The target is the ferrous iron transporter FeoA-like domain-containing protein from a Planctomycetota bacterium.

Target sequence: MSPSEPSLATLALNHRGIVREVVGNGAAADRLRELGLTRGTSVELLRQAPFGGPMIFSLRGYQLCLRPTEAAKVLVGLSTSPQ

Starting minibinder sequence: SEELEEELEEMFELAEEQIDDGIEGPLQVRITFSGGVVVIPLTAENEEGKEKLVKIIMDAEDEDELEEIERIVARLVERLKSRKKVRVEEVKKD

A model of the two together, with the target as the first chain:
Amino acid sequence: MSPSEPSLATLALNHRGIVREVVGNGAAADRLRELGLTRGTSVELLRQAPFGGPMIFSLRGYQLCLRPTEAAKVLVGLSTSPQ
Amino acid sequence: SEELEEELEEMFELAEEQIDDGIEGPLQVRITFSGGVVVIPLTAENEEGKEKLVKIIMDAEDEDELEEIERIVARLVERLKSRKKVRVEEVKKD
């Protein structure tokens, strides 16, 4: 099994990732970049519904609710906060 | 589709729970459709007058899915209004 690149969809609850890039060139990718999901931004997973449901992330003083499929477009370098 | 409706219900429930702690005023919901992307900011003020904001973002694959999302969101907002005070701004397409 090839390792997949880490993304916002792979963050554990209450862990942070540092955005590397948003994959894709469509309107959704552009919108995510406009919302601040740009290289170097720290993003924390705050909540996720059970069974791989929607996720709430914190960044830049506000929160975004994304489906895992949208979150997977946002690649990260892992920055964990050991808790 | 049934799967899409369930996803949107979960997104609304999760966002509502995130901001509905200690809220005294109405929950404000705004809905924007732009370029195949749906943006739904949900805001409310807590007892201290501080705003809480969660934005729901999702990508619609085509115009048929966008129309389906519009119908689902309208239903979910109506159900929410039956349970609490909600103010809705009209949907705008940019």
């Amino acid at each position: 099994m090839s390792p997949s690149e880490p993304s916002l969809a792979t963050l554990a609850l209450n862990h942070r990732g540092i955005v590397r890039e948003v994959v894709g060139n469509g309107a959704a990718a552009d919108r995510l970049r406009e919302l601040g999901l740009t290289r170097g931004t720290s993003v924390e997973l705050l909540r996720q519904a059970p069974f791989g449901g929607p996720m709430i992330f914190s960044l830049r003083g506000y929160q975004l609710c994304l489906r895992p499929t949208e979150a997977a477009k946002v690649l990260v370098g892992l920055s964990t906060s050991p808790q | 589709s049934e799967e899409l409706e369930e996803e949107l219900e979960e997104m609304f429930e999760l966002a509502e729970e995130q901001i509905d702690d200690g809220i005294e005023g109405p929950l404000q919901v705004r809905i924007t459709f732009s370029g195949g992307v749906v943006v739904i900011p949900l805001t409310a003020e807590n007892e201290e007058g501080k705003e809480k904001l969660v934005k729901i973002i999702m990508d619609a694959e085509d115009e048929d899915e966008l129309e389906e999302i519009e119908r689902i969101v309208a239903r979910l907002v109506e159900r929410l209004k039956s349970r609490k005070k909600v103010r809705v701004e009209e949907v705008k397409k940019d």

All structures here were predicted, and each reported effect rests on a computed assessment of the interface rather than a measurement.

## Mutant 1

Two mutations were made in the binder's first helix: leucine 14 to phenylalanine and glutamate 17 to asparagine. Leu14 had packed against target Arg47, Pro54, Met55 and Ile56, while Glu17 had formed a salt bridge with Arg47.

The pair was expected to hurt, so the starting design remained the template for further mutation. The ring additionally reached target Gln48 and Ala49, but neutral Asn17 gave up the salt bridge, and binder Asp59 lost its backbone hydrogen bonds. The extra packing apparently did not compensate.

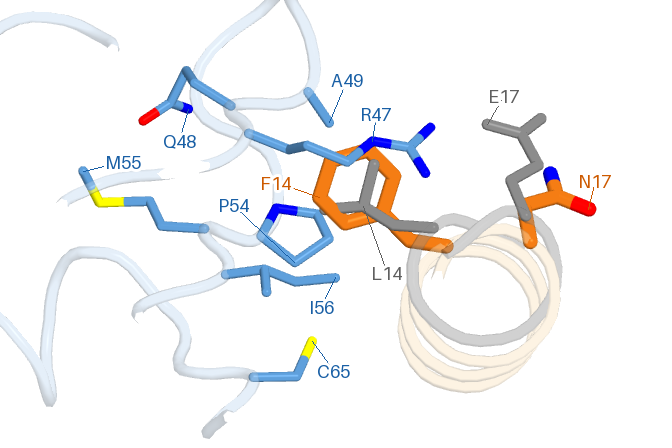
Leucine 14 to phenylalanine and glutamate 17 to asparagine near target Arg47 and Pro54, with old side chains gray, new ones orange and target residues blue. These views use one predicted model apiece and draw its polar contacts as dashes; some don't hold up in repeat predictions, and the text doesn't count them.

## Mutant 2

Leucine 14 to phenylalanine was next combined with leucine 4 to phenylalanine and methionine 58 to valine. Leu4 had grazed target Arg67, and Met58, in the third strand, had packed against it.

This combination was also expected to hurt. Phe14 made the same added contacts and Phe4 stayed peripheral, while Val58 only brushed Arg67. Lost packing at 58 was a plausible cause, although Phe14 could have contributed.

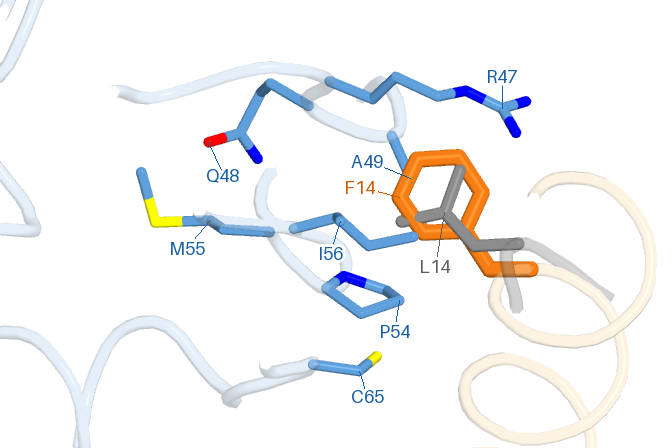
Leucine 14 to phenylalanine beside target Arg47, Gln48, Ala49 and Pro54.

## Mutant 3

The mutations were methionine 11 to valine, valine 39 to tyrosine and valine 54 to leucine. Helical Met11 had lain against target Pro54, Cys65, Leu66 and Arg67. On the strands, Val39 had touched target Arg31, and Val54 target Gln63.

Together they were expected to hurt badly. No reliable binding arrangement emerged, so contacts could not explain the result.

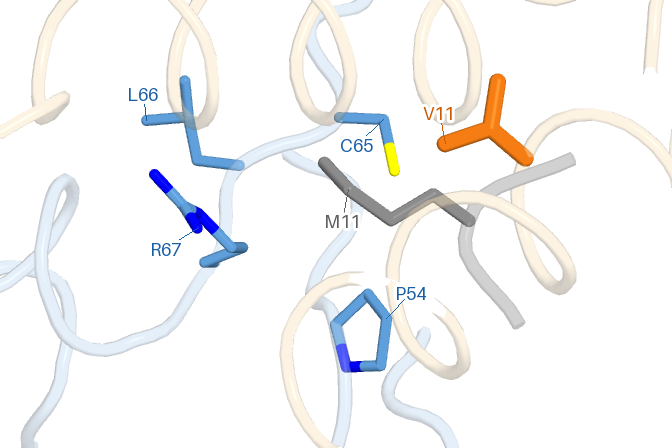
Methionine 11 to valine, laid onto the template's pose near target Pro54, Cys65, Leu66 and Arg67.

## Mutant 4

Glutamate 7 to glutamine was paired with leucine 53 to isoleucine. Glu7, in the first helix, had made a salt bridge with target Arg67, and Leu53, in the third strand, had rested on target Tyr62.

These mutations were expected to help, and the mutant became the template. Gln7 hydrogen-bonded to Arg67, and Ile53 made a backbone hydrogen bond with target Gln63. Beta-branched residues favor extended backbones, so isoleucine may have improved strand pairing, though neither mutation was tested alone.

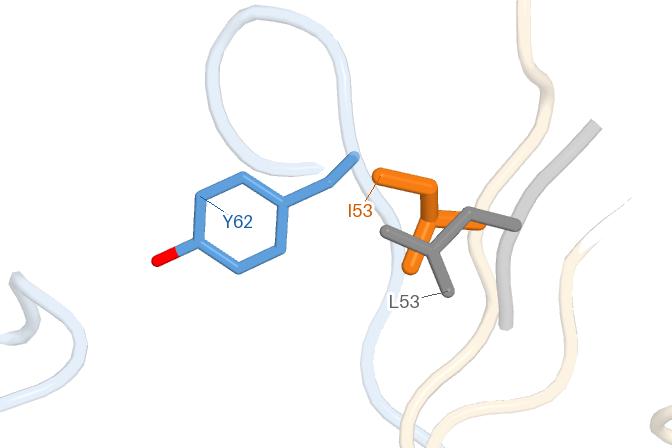
Leucine 53 to isoleucine beside target Tyr62.

## Mutant 5

The third strand received isoleucine 53 to valine and methionine 58 to serine. Ile53 had paired with the backbone of target Gln63, and Met58 had leaned on target Arg67.

The changes were expected to hurt. Val53 kept the pairing and Ser58 hydrogen-bonded to Arg67, while binder Val37 lost target Ala27. A small polar group was perhaps a poor substitute for methionine's packing.

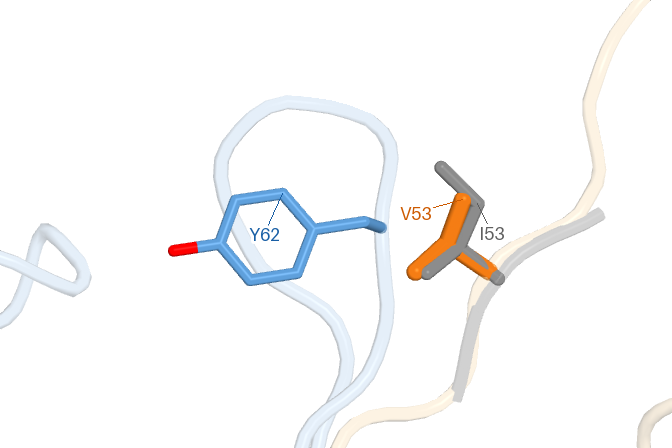
Isoleucine 53 to valine beside target Tyr62.

## Mutant 6

Isoleucine 57 to phenylalanine was tested alone. From the third strand, Ile57 had contacted target Leu35 and Leu66 and shared backbone hydrogen bonding with Cys65.

The mutation was expected to help and was carried forward. Phe57 kept those interactions and also reached target Ala28, Arg31, Leu32 and Glu70. The ring probably filled a largely hydrophobic recess between the target's helices and strand that isoleucine had only partly occupied.

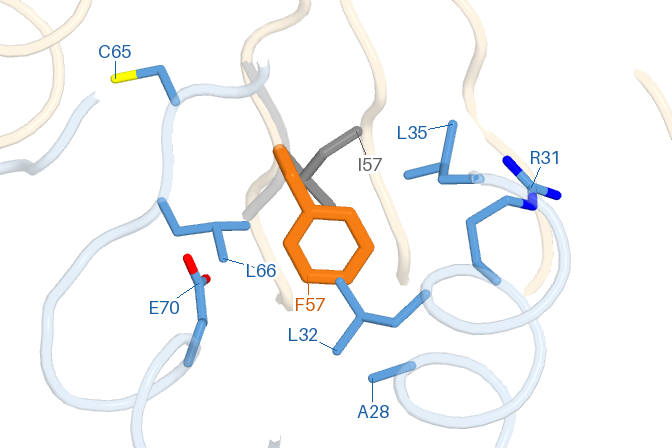
Isoleucine 57 to phenylalanine among target Ala28, Arg31, Leu32, Leu35 and Leu66.

## Mutant 7

A binder loop was altered by glycine 35 to valine. Gly35 had only skimmed target Ala27.

Valine was expected to hurt. Its contact was equally marginal and did not explain the result, but the loop may have needed a backbone conformation that glycine adopts more easily.

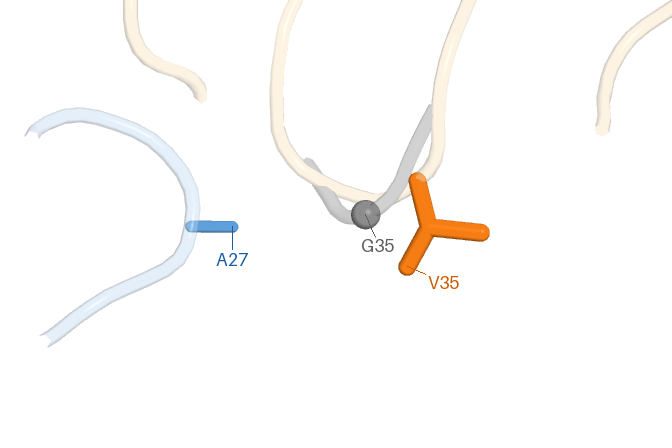
Glycine 35 to valine near target Ala27.

## Mutant 8

Methionine 11 to leucine accompanied glycine 35 to tryptophan. Met11 had spanned target Pro54, Cys65, Leu66 and Arg67, whereas Gly35 had sat at the fringe, by target Ala27.

The pair was expected to hurt severely. Leu11 no longer reached Leu66, and Trp35 gained no real packing. Both reduced reach and loop strain could have mattered.

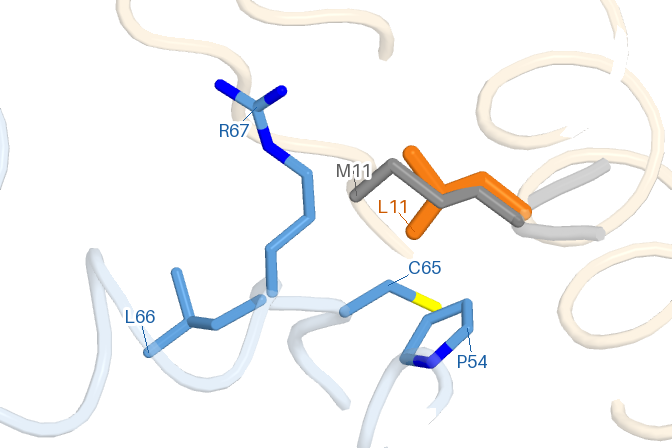
Methionine 11 to leucine against target Pro54, Cys65, Leu66 and Arg67.

## Mutant 9

This mutant carried leucine 4 to glutamine, serine 34 to glutamate and lysine 55 to tyrosine. Leu4 had brushed target Arg67, and Ser34, in the first strand, had hydrogen-bonded to target Arg31. Lys55 had packed on target Tyr62 and paired with the backbone of Gln63 and Cys65.

Overall, the set was expected to hurt. Tyr55 added target Leu35 and Leu64, but binder Gln4 and Glu34 found no lasting partners. Target Arg67 gained a salt bridge with binder Glu65 while losing its bond to Gln7. The losses seemingly outweighed the gains.

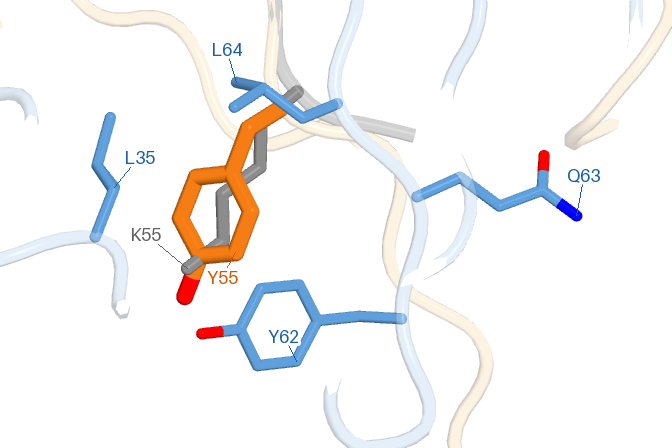
Lysine 55 to tyrosine near target Leu35, Tyr62 and Leu64.

## Mutant 10

Methionine 11 to glutamate and proline 41 to aspartate joined the reversion of phenylalanine 57 to isoleucine. Met11 and Phe57 had both touched target Leu66 within their broader patches, while Pro41, in the second strand, had no regular partner.

The three were expected to hurt. Glu11 lost Leu66 and brought negative charge near target Glu70, Ile57 retained only target Arg31 and Leu32, and Asp41 stayed unengaged. Repulsion and a less filled recess were likely causes.

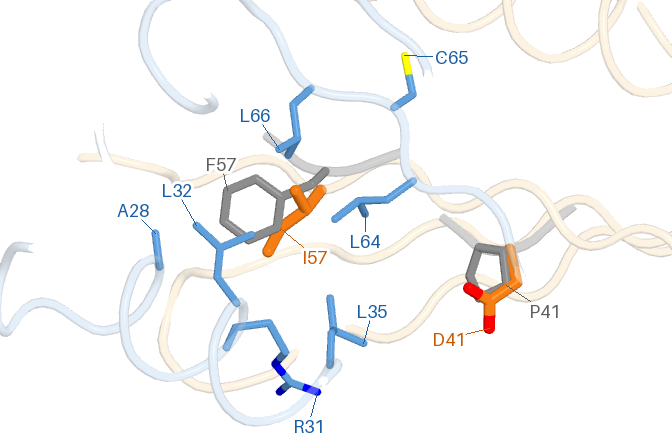
Phenylalanine 57 to isoleucine and proline 41 to aspartate, with target Arg31, Leu32, Leu35 and Leu66.

## Mutant 11

Glycine 22 to glutamate was made with serine 34 to arginine. The loop residue Gly22 had no persistent target contact, and Ser34 had hydrogen-bonded to target Arg31.

Little change was expected, and the template was kept. Binder Arg34 formed a salt bridge with target Glu34 but approached the positive Arg31, effects that may have canceled. Glu22 remained uninvolved.

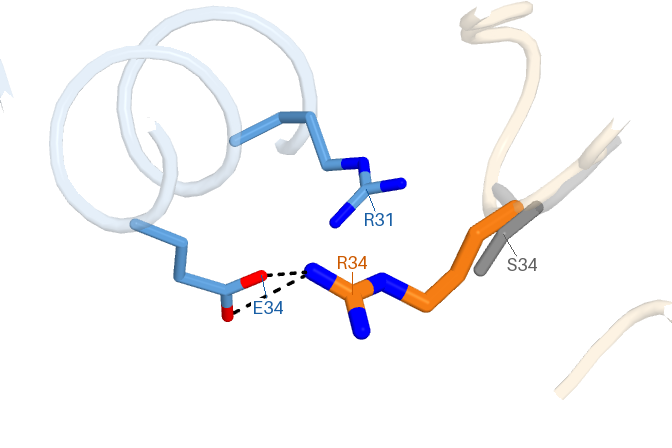
Serine 34 to arginine near target Arg31 and Glu34.

## Mutant 12

The first helix took methionine 11 to glycine and alanine 15 to isoleucine. Met11 had covered target Pro54 and Cys65 through Arg67, and Ala15 had grazed target Ile56.

These mutations were expected to hurt greatly. Gly11 scarcely met Pro54 and Cys65, Ile15 added no packing, and binder Gln18 lost Ile56. Glycine probably left a gap and may also have destabilized the helix.

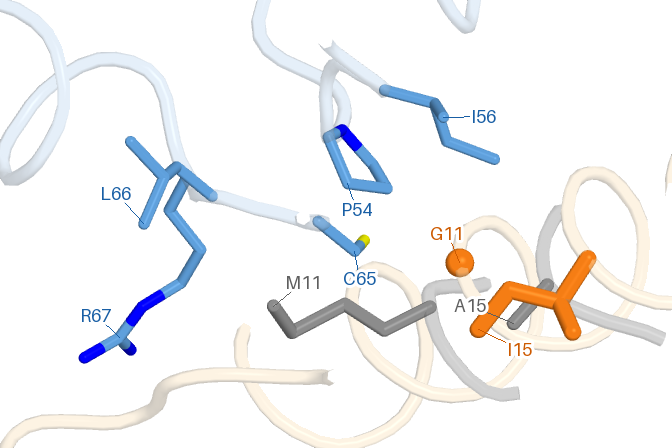
Methionine 11 to glycine and alanine 15 to isoleucine near target Pro54, Ile56 and Cys65.

## Mutant 13

The only mutation was methionine 58 to glutamine. Met58 had packed along target Arg67.

Glutamine was expected to hurt substantially. It held no stable target contact, and the binder shifted, with Val37 losing target Ala27 and Val39 losing Arg31, although new contacts formed elsewhere. Like the valine and serine mutants, this suggested that a long nonpolar side chain helped seat the strand.

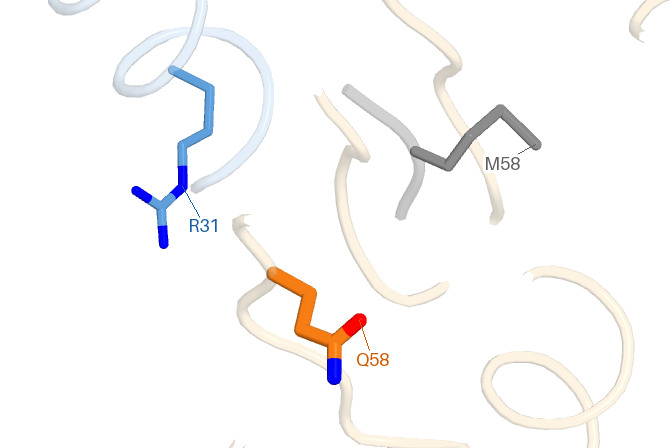
Methionine 58 to glutamine near target Arg31, with the old binder laid onto the new pose.

## Mutant 14

Valine 54 to isoleucine was coupled with lysine 55 to glutamate. Val54 had touched target Gln63, while Lys55 had packed on target Tyr62 and paired with the neighboring backbone.

The pair was expected to make little difference and was not retained. Both new residues kept these contacts. The charge reversal was probably tolerated because position 55 worked through backbone bonds and packing.

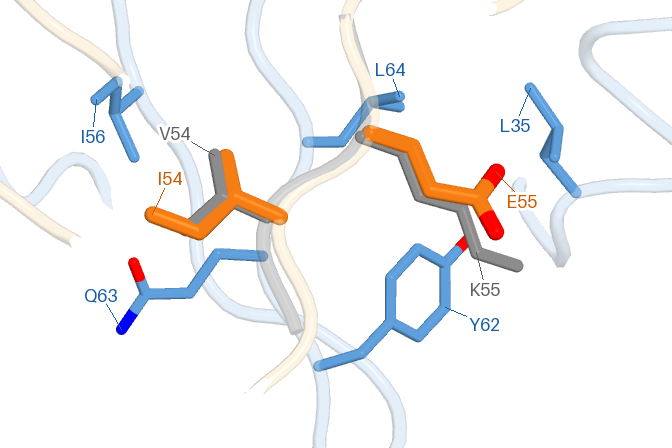
Valine 54 to isoleucine and lysine 55 to glutamate beside target Tyr62 and Gln63.

## Mutant 15

In the second strand, the mutation was valine 37 to methionine. Val37 had sat against Ala27, Ala28 and Arg31 on a target helix.

The longer residue was expected to hurt. Met37 touched the same partners, but binder Phe57 lost Ala28 and Val39 lost target Leu35, suggesting that it crowded its neighbors.

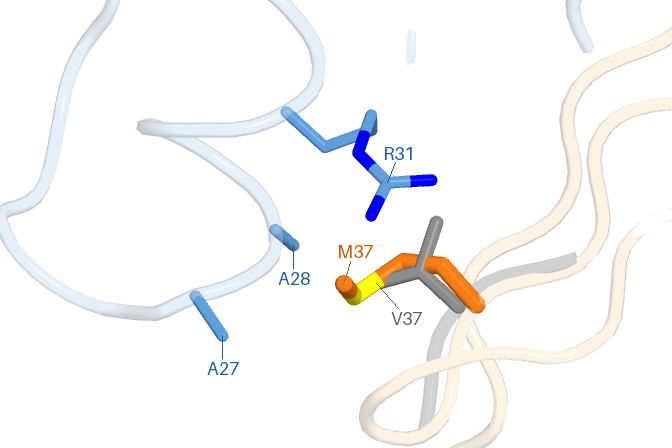
Valine 37 to methionine against target Ala27, Ala28 and Arg31.

## Mutant 16

Leucine 4 to tyrosine, glutamine 18 to tyrosine and phenylalanine 57 to arginine were introduced together. Leu4 had skimmed target Arg67. Helical Gln18 had touched target Arg47 and Ile56 and hydrogen-bonded to Gln63, and Phe57 had occupied the recess.

The combination was expected to hurt heavily. Arg57 bonded to the backbone of target Ala28 and made a salt bridge with Glu70, but placed a charge among leucines, probably at a cost in desolvation. Tyr18 reached target Leu46 but lost the hydrogen bond, Tyr4 was unengaged, and binder Glu17 lost its salt bridge.

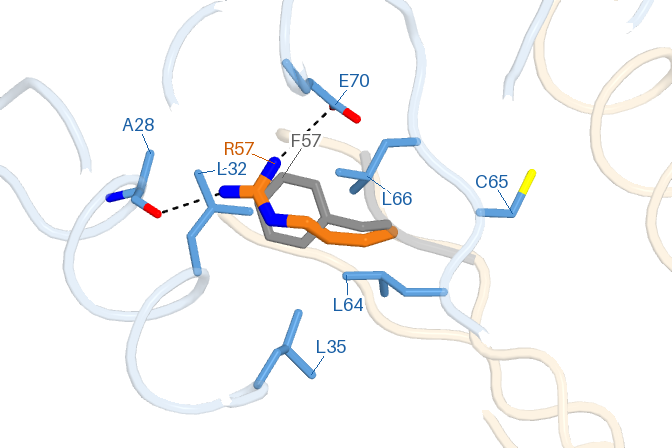
Phenylalanine 57 to arginine among target Ala28, Leu32, Leu35, Leu66 and Glu70.

## Mutant 17

The mutations were aspartate 21 to lysine, glycine 22 to glutamate and aspartate 59 to glutamate. Neither Asp21 nor Gly22 had consistently touched the target. Asp59, in the third strand, had contacted target Ala28, made backbone hydrogen bonds to Arg67 and Glu70, and formed a salt bridge with Lys73.

This set was expected to help and became the template. Glu59 preserved those interactions, Glu22 stayed unengaged, and binder Lys52 gained target Gln63, while Lys21 lay near the like-charged target Arg47. The contacts offered no clear explanation, though glutamate's length may have eased the geometry at 59.

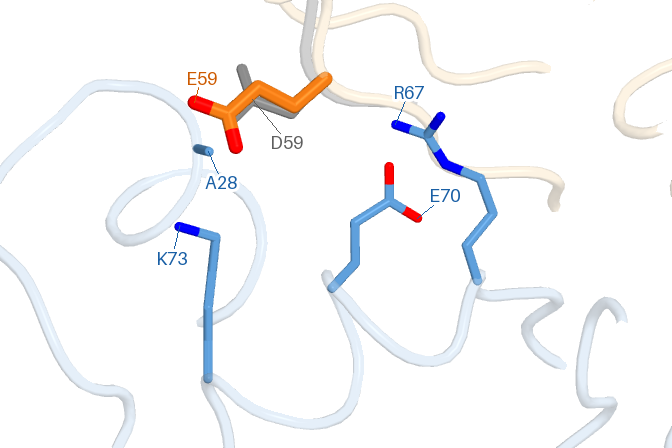
Aspartate 59 to glutamate near target Ala28, Arg67, Glu70 and Lys73.

## Mutant 18

Glutamate 10 to aspartate shortened a side chain in the first helix. Glu10 had rested on target Pro54.

No appreciable change was expected, so the template stood. Asp10 kept the contact, which apparently did not require the extra length.

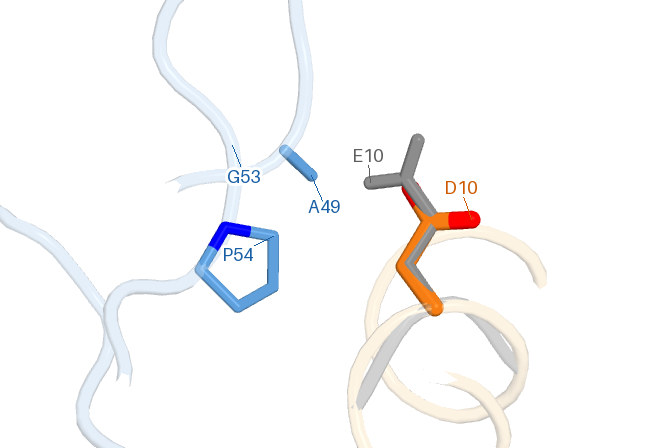
Glutamate 10 to aspartate near target Ala49, Gly53 and Pro54.

## Mutant 19

Lysine 55 to leucine was combined with phenylalanine 57 to asparagine. Both old residues had paired with the target's backbone, with Lys55 against target Tyr62 and Phe57 in the recess.

The mutations were expected to hurt markedly. Leu55 kept its contacts, but Asn57 packed only on target Leu35 and Leu66. A small polar residue in this hydrophobic site was the likelier cause.

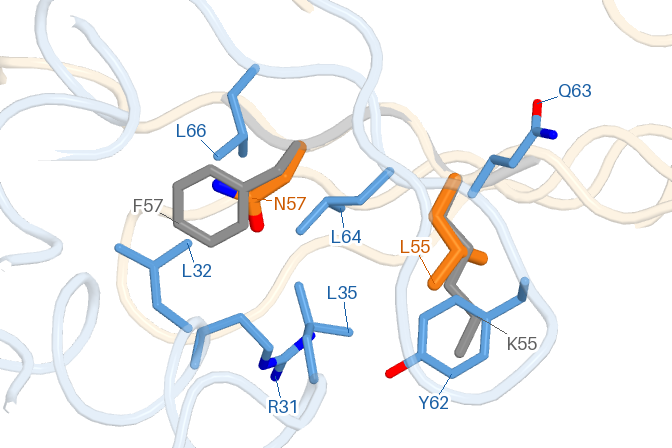
Phenylalanine 57 to asparagine and lysine 55 to leucine near target Leu35, Tyr62 and Leu66.

## What the predictions favored

Mutant 17 was the best design, predicted to be far better than the start, with a confidently modelled interface. It carried Gln7, Lys21, Glu22, Ile53, Phe57 and Glu59.

Final sequence: SEELEEQLEEMFELAEEQIDKEIEGPLQVRITFSGGVVVIPLTAENEEGKEKIVKIFMEAEDEDELEEIERIVARLVERLKSRKKVRVEEVKKD

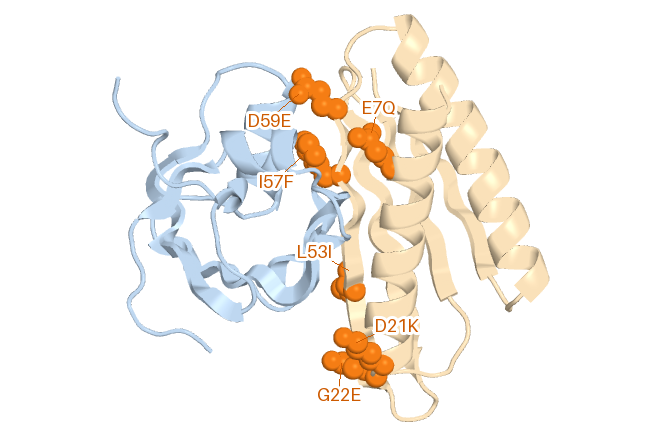
The final complex, with the target pale blue, the binder pale orange and side chains differing from the start as orange spheres.

The predictions favored a binder strand whose positions 53, 55 and 57 paired with the backbone of target Gln63 and Cys65. Among its side chains, single mutations supported phenylalanine at 57, in the recess lined by target Leu32, Leu35 and Leu66, and methionine at 58, against target Arg67. They also supported compact valine at 37 and glycine in the loop at 35.

Evidence from combined mutations favored methionine at 11, reaching target Leu66, along with leucine at 14 and isoleucine at 53. The best design also placed glutamine at 7 by target Arg67, and acidic residues at 17 and 59 opposite target Arg47 and Lys73. Positions 10, 54 and 55 tolerated some variation.

The predictions argued against small or charged residues at 57, shorter or polar replacements for either methionine, and added bulk at 35 or 37. New salt bridges or wider contacts did not suffice in mutants that disturbed this central packing.